User: My target is a ribosomal subunit interface protein from the Patescibacteria group, possibly just one domain of it.

Target sequence: MQIIVKATNLDLTPAISDYIEAKIDPLGRFIKKFETKSEIKTEVEIARTTKHHRHGNIFYAEINLHLPRKILRAEHSDWDIRIAIDKARDKMQQEIKKYKEASTSMETTRKKVRKLRGK

Starting nanobody: QVQLQESGGGLVQPGGSLRLSCAASGRISSNSTLGWFRQAPGKGREFVASILVRNGNTDYTDSVKGRFTISRDNAKNTMYLQMNNLKPEDTATYYCARAPFTVPTPTASQFAHWGQGTQVTVSS

Backbone model:
């Protein structure tokens, strides 16, 4: 799994960089079976934004995972960048689970339809 | 924790060559981007060159293309910058840097781990 990170309106400190690596890299084990033809790309953006108001959630994390035929997206804003990363990662893990379940269901339906249409 | 140490800087005449080294202590992951930046007095850190650990792909700022070559020795955990046909405009403190990810636009803010710098002076 290739990990691409962009930091917007904030500097990527060693602590934040190491945190992203530790939290995002393990997602690779959930999508390994889809890396048969090419490596899966994961784009991560972390940002400081001033447009989130009144609640102090000025940090934003976004993950875009490029799977076969679909890009999964998860995002979270928080007052703490580490929490934003954690929550975005958790949402992405759930999106991967839904994608796997949907892909299995589609394969089962296609096999059934092909069988009914004949040989 | 990754630590980076530059070496190989010095005084050289215009048209000369230097090879900078960046020794890393600690693990350099396959997703890492390694880079060279430079800073002239009163200026910000300017991107010079980068190399992706995964596949060896390189990128260079326009002013050094054809003159500078970035490379890496995995066995020695060391990155190099071969600088040929040096010009007075190349005078700067040179820094090596690491990000544990692919960096799509190599700017200083995208790199988290830095060396202390080595001085390169090109003067006639």
């Amino acid at each position: 799994m290739q990990i691409i990170v962009k930091a917007t309106n904030l500097d990527l400190t060693p602590a934040i960089s190491d945190y992203i690596e530790a939290k995002i890299d393990p997602l690779g084990r959930f999508i390994k079976k889809f890396e048969t033809k090419s490596e899966i790309k994961t784009e991560v953006e972390i940002a400081r934004t001033t447009k989130h108001h009144r609640h102090g959630n000025i940090f934003y994390a976004e993950i875009n995972l490029h799977l076969p035929r679909k890009i999964l997206r998860a995002e979270h804003s928080d007052w703490d960048i580490r929490i934003a990363i954690d929550k975005a990662r958790d949402k992405m893990q759930q999106e991967i689970k839904k994608y796997k379940e949907a892909s299995t269901s589609m394969e089962t339906t296609r096999k059934k339809v092909r069988k009914l249409r004949g040989k | 924790q990754v630590q980076l140490q530059e070496s190989g800087g010095g005084l050289v005449q215009p048209g000369g060559s230097l090879r900078l080294s960046c020794a890393a202590s600690g693990r350099i992951s396959s997703n890492s981007t390694l880079g060279w930046f430079r800073q002239a007095p009163g200026k910000g850190r300017e991107f010079v060159a980068s190399i992706l650990v995964r596949n060896g792909n390189t990128d260079y700022t326009d002013s050094v293309k054809g003159r500078f070559t970035i490379s890496r020795d995995n066995a020695k955990n060391t990155m190099y910058l071969q600088m040929n046909n040096l010009k007075p405009e190349d005078t700067a403190t040179y820094y090596c840097a690491r990000a544990p990810f692919t960096v799509p636009t190599p700017t200083a803010s995208q790199f988290a781990h830095w060396g202390q710098g080595t001085q390169v002076t090109v003067s006639s």

Where is the site?

Expert: It spans the target's N-terminal strand, the following loop and helix, and nearby Glu39. All structures and outcomes here are computed predictions about the interface, not measurements. Numbering runs sequentially along each chain, without an antibody scheme.

User: What does Thr105Glu do in the binder's CDR3?

Expert: Thr105 has no steady contact with the target. The modelled interface improves, and this variant becomes the parent sequence. Glu105 has no steady partner either, so contacts don't explain the gain.

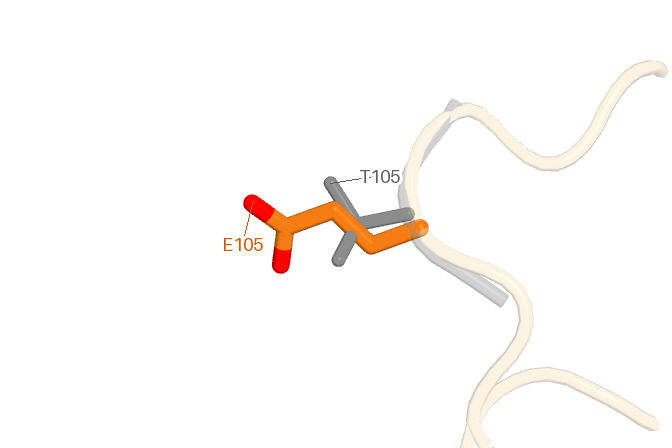
Thr105Glu, with no target residue close enough to draw; close-ups show old side chains gray, new ones orange and target residues blue. Each close-up shows one of several predicted models, with close polar atoms joined by dashes; some don't hold up in repeat predictions, and the text doesn't count them.

User: And Phe101Ile?

Expert: Phe101 in CDR3 rests against the target's Ile3, Val5, Ser17, Ile20 and Glu21. Predicted affinity is far lower, and no reliable pose emerges. Isoleucine probably cannot fill the space between strand and helix as the ring does.

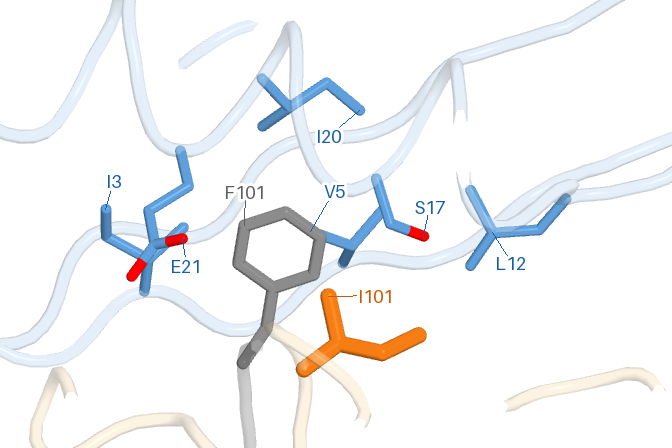
Phe101Ile among target Ile3, Val5, Leu12, Ser17, Ile20 and Glu21.

User: What about Thr102Ile, next door?

Expert: Thr102 hydrogen-bonds to target Gln2, touches Ile4, and pairs backbone to backbone with Ile3 and Val5. The modelled interface improves greatly, so the mutation joins the parent sequence. Ile102 keeps the pairing and lies against Gln2 and Ile4. Binder Asn31 gains contact with Gln2, while binder Ser29 and Arg98 lose their bonds to target Glu21. Isoleucine likely preserves threonine's strand-friendly beta branching while covering Ile4 with more nonpolar surface.

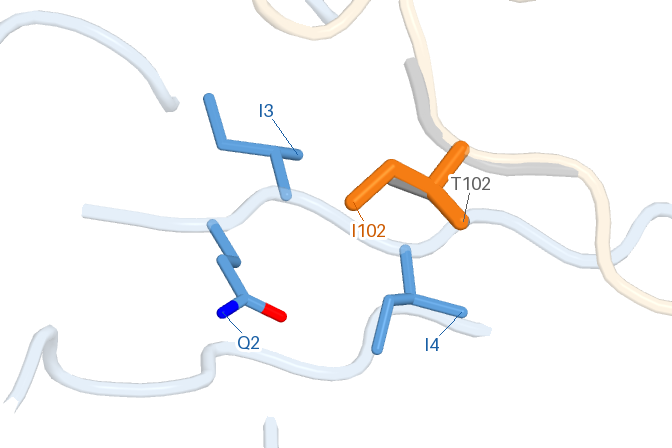
Thr102Ile beside target Gln2, Ile3 and Ile4.

User: How does Ile102Lys fare?

Expert: It replaces the side chain covering target Gln2 and Ile4. By the model, this variant is far less likely to bind. It has no dependable pose, perhaps because flexible, charged lysine supports the strand pairing poorly.

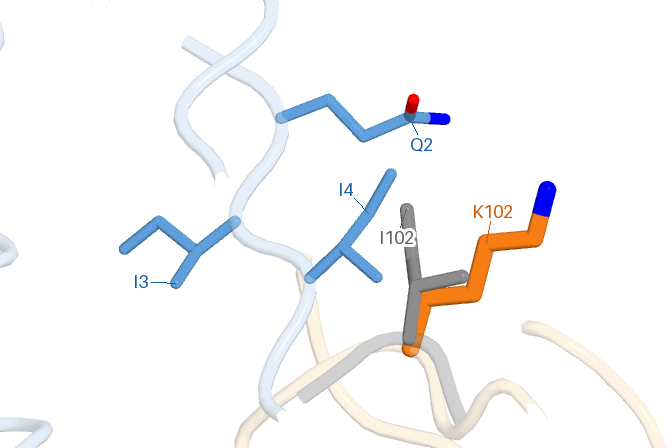
Ile102Lys with target Gln2, Ile3 and Ile4.

User: What happens with Asn31Ser in CDR1?

Expert: In the parent sequence, Asn31 hydrogen-bonds to the backbone of target Met1 and Ile3 and touches Gln2 and Ile3. The modelled interface deteriorates sharply, leaving the nanobody's placement uncertain. Serine may be too short to bridge those backbone groups.

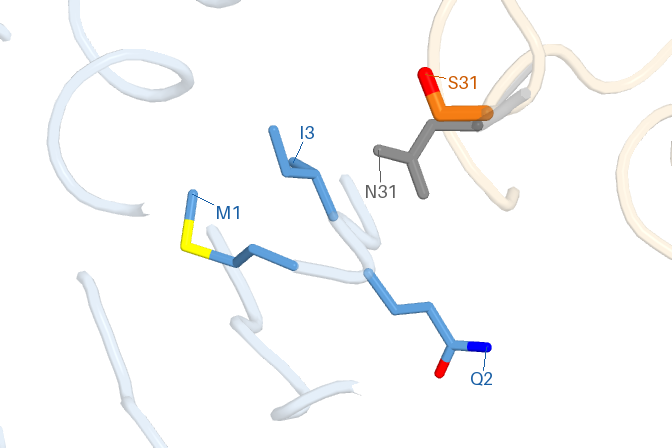
Asn31Ser near target Met1, Gln2 and Ile3.

User: And Ile102Phe?

Expert: Ile102 sits on target Gln2 and Ile4, within the paired strand. Predicted affinity is much lower with phenylalanine, and the model settles on no pose. Hydrophobicity alone seems insufficient: the ring is bulkier and lacks beta branching.

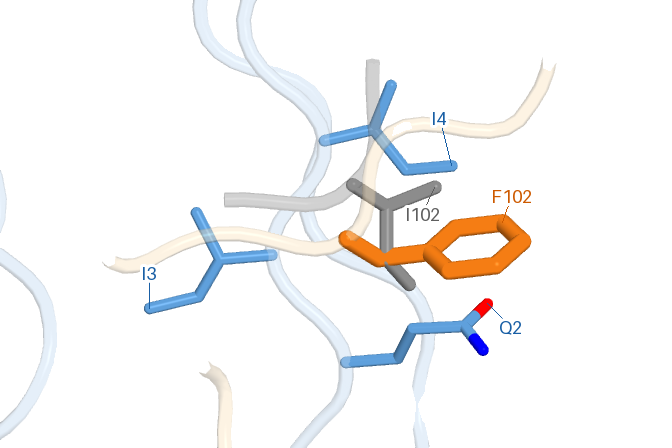
Ile102Phe alongside target Gln2, Ile3 and Ile4.

User: What about Phe111His/His113Ser in CDR3?

Expert: Phe111 only grazes target Leu12, while His113 touches Pro14 and hydrogen-bonds to Asp18. The modelled interface deteriorates badly. His111 still grazes Leu12, but Ser113 has no steady partner. Binder Ala112 loses its hold on target Leu12 and Thr13, although binder Gln1 picks up Asp18. Losing the histidine's contacts may matter, but either mutation could be responsible.

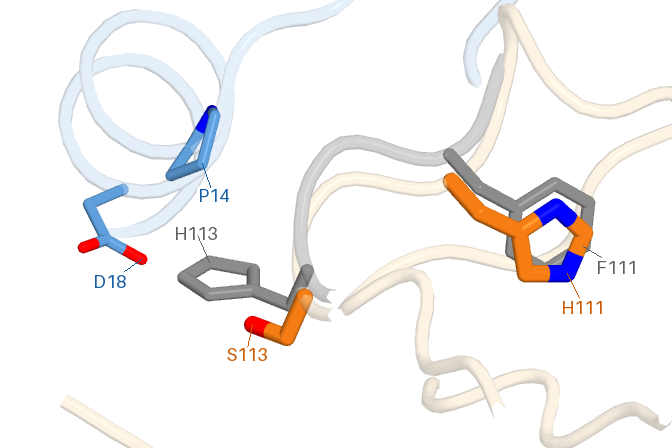
Phe111His/His113Ser with target Pro14 and Asp18.

User: And Pro100Lys/Ile102Arg?

Expert: Pro100 in CDR3 leans on target Glu21, and Ile102 on Gln2 and Ile4. The model makes binding far less likely and offers no trustworthy pose. Replacing rigid proline and branched isoleucine with long, charged residues may loosen the loop, though their effects aren't separable.

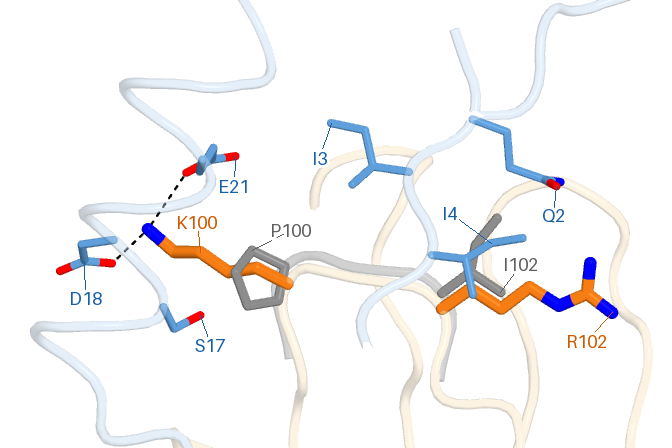
Pro100Lys/Ile102Arg amid target Gln2, Ile4, Ser17, Asp18 and Glu21.

User: What does Arg54Lys do in CDR2?

Expert: Arg54 touches target Gln2 and forms a salt bridge with Glu39. Predicted affinity is essentially unchanged, and the parent sequence keeps arginine. Lys54 retains both interactions and also packs against Glu39, while binder Ser29 regains its hydrogen bond to target Glu21. Either positive side chain apparently serves.

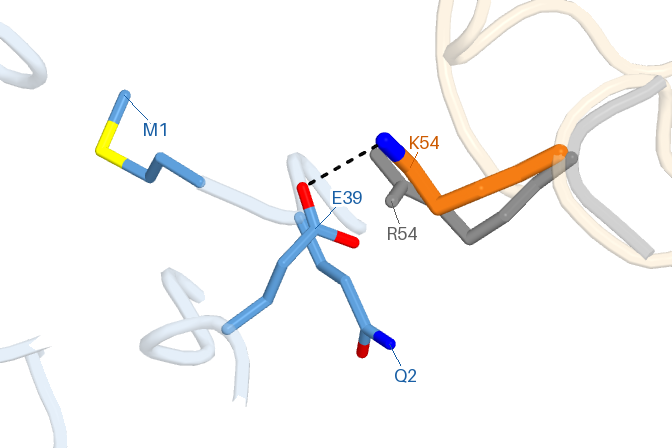
Arg54Lys near target Met1, Gln2 and Glu39.

User: How about Pro104Val/Ala112Gly?

Expert: In CDR3, Pro104 contacts target Ile4, and Ala112 contacts Leu12, Thr13 and Pro14. Predicted affinity is higher, and both mutations enter the parent sequence. Val104 and Gly112 only brush the target, while binder Phe101 trades contact with target Glu21 for Leu12. The loop may settle differently, but the lighter contacts don't explain the gain, and neither mutation can be credited alone.

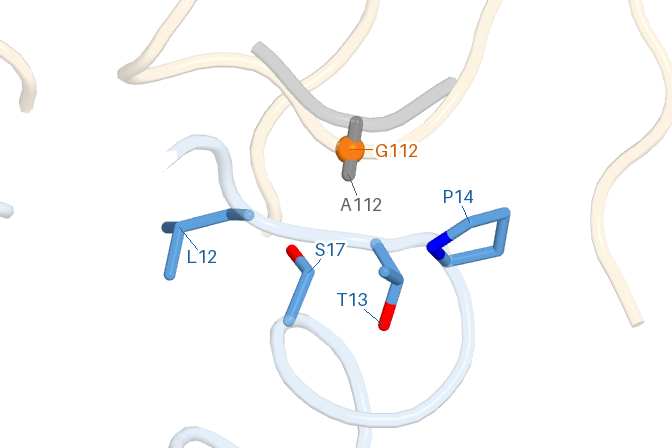
Ala112Gly beside target Leu12, Thr13, Pro14 and Ser17.

User: What about Phe111Asn?

Expert: Phe111 makes only glancing contact with target Leu12. The modelled interface deteriorates greatly. Asn111 touches Leu12 just as lightly, and binder Val104 even gains a backbone hydrogen bond with target Val5 and contact with Lys6. Contacts don't account for the loss; the ring may instead support CDR3's own fold.

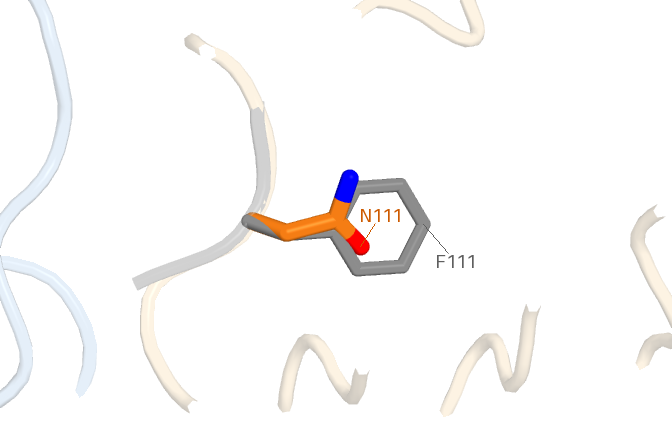
Phe111Asn, with no target residue near enough to show.

User: And Asn31Arg/Ile102Leu?

Expert: Asn31 bonds to the backbone of target Met1 and Ile3, and Ile102 covers Gln2 and Ile4. This pair is much less likely to bind, by the model, and cannot be placed reliably. Arginine may be too long, and leucine lacks beta branching, but their shares are unknown.

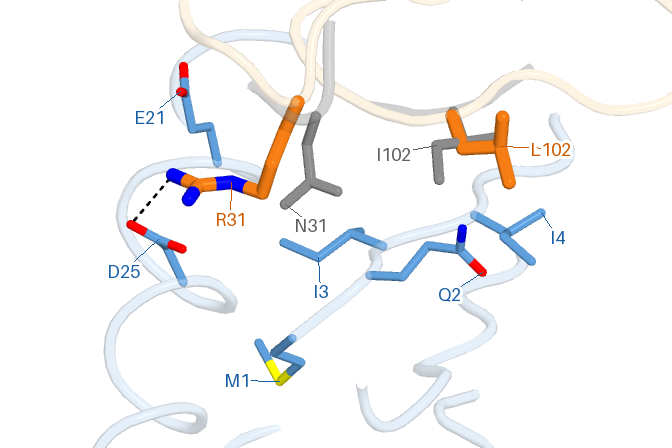
Asn31Arg/Ile102Leu with target Met1, Gln2, Ile3, Ile4, Glu21 and Asp25.

User: How does Phe111Thr do?

Expert: The ring being replaced just skims target Leu12. Predicted affinity is far lower. Thr111 skims it too, and binder Gln110 stops packing against target Ala7, while binder Arg98 and Val104 gain contacts. As with asparagine, a small polar residue may fail to brace the loop.

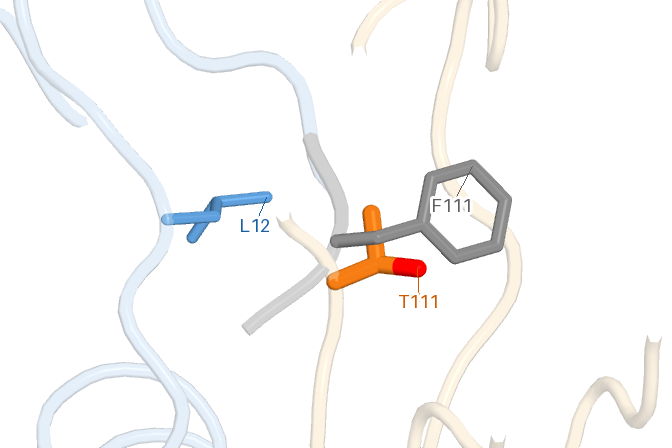
Phe111Thr next to target Leu12.

User: What happens with Asn31Leu/Phe101Tyr?

Expert: Asn31 holds the target's N-terminal backbone, and Phe101 nestles among target Ile3, Val5, Leu12, Ser17 and Ile20. The modelled interface deteriorates severely, with no convincing pose. Leucine's side chain cannot hydrogen-bond, and tyrosine brings a hydroxyl to a largely nonpolar pocket; either could be the cause.

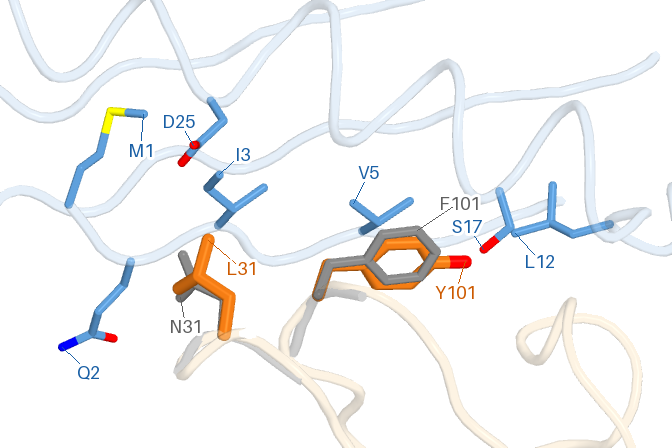
Asn31Leu/Phe101Tyr laid onto the parent sequence's pose, with target Met1, Ile3, Val5, Leu12 and Ser17.

User: And Asn31Gln/Phe111Leu?

Expert: Asn31 bonds to target Met1 and Ile3 and touches Gln2, while Phe111 brushes Leu12. By the model, binding is far less likely. Gln31 keeps both hydrogen bonds but loses the Gln2 contact, Leu111 still brushes Leu12, and binder Val104 gains a backbone bond with target Val5. The other variants at 111 make the missing ring a suspect, though the longer amide may contribute.

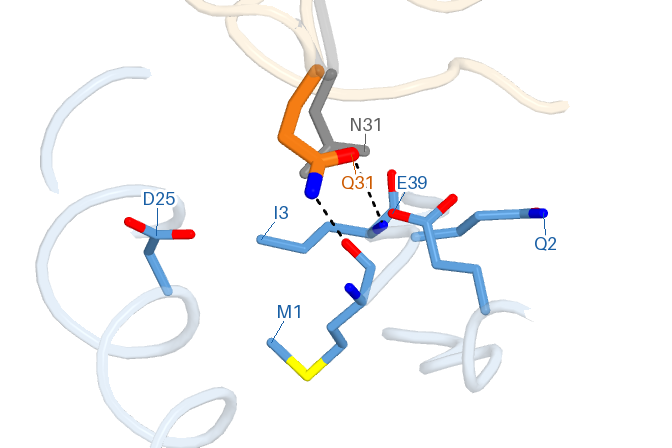
Asn31Gln among target Met1, Gln2, Ile3, Asp25 and Glu39.

User: What does Asn31Phe do?

Expert: It removes the amide bonded to the backbone of target Met1 and Ile3. Predicted affinity is much lower, and the pose is unresolved. The ring cannot replace those bonds and probably crowds the end of the strand.

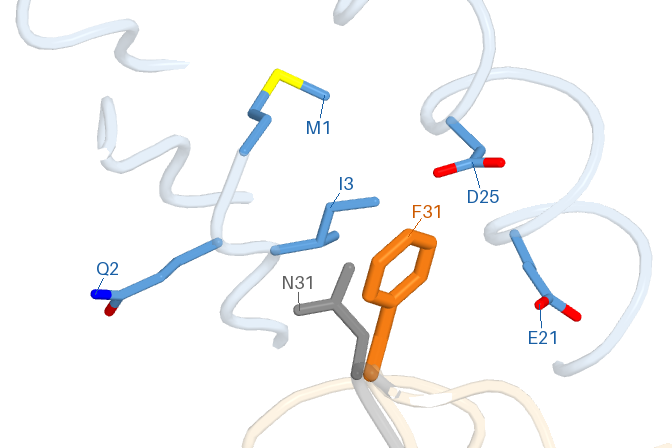
Asn31Phe laid onto the parent sequence's pose, near target Met1, Gln2, Ile3, Glu21 and Asp25.

User: Which design comes out best overall?

Expert: It is Thr102Ile/Pro104Val/Thr105Glu/Ala112Gly, with a confidently modelled interface and far higher predicted affinity than the start.

Final sequence: QVQLQESGGGLVQPGGSLRLSCAASGRISSNSTLGWFRQAPGKGREFVASILVRNGNTDYTDSVKGRFTISRDNAKNTMYLQMNNLKPEDTATYYCARAPFIVVEPTASQFGHWGQGTQVTVSS

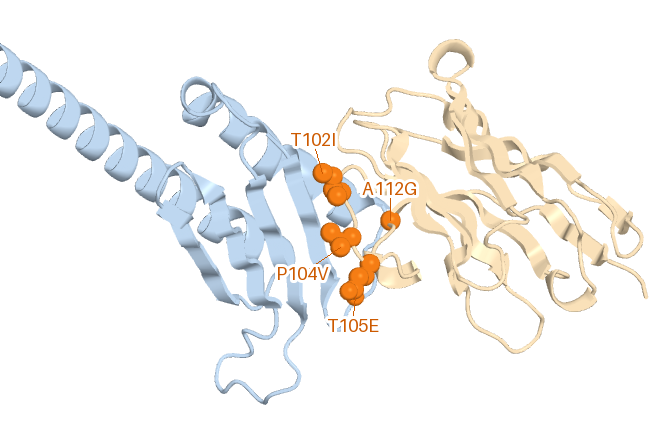
The whole final complex, target pale blue and binder pale orange, with side chains that differ from the start as orange spheres.

User: So what does this target want from a binder?

Expert: The predictions favor a CDR3 that pairs with the target's N-terminal strand. They favor nonpolar, beta-branched isoleucine at binder position 102, phenylalanine at 101 between strand and helix, and asparagine at 31 to hydrogen-bond to the target's backbone.

Around that core, arginine or lysine at 54 meets target Glu39. Binder Ser109, Gln110 and His113 hydrogen-bond to target Leu12, Ala7 and Asp18, respectively, though none is varied alone. The predictions also favor binder Glu105, the Val104 and Gly112 pair, and Phe111, despite little or no target contact.

They disfavor lysine or phenylalanine at 102, isoleucine at 101, serine or phenylalanine at 31, and small polar residues at 111, where a side chain that hardly meets the target may still hold the binding loop in shape.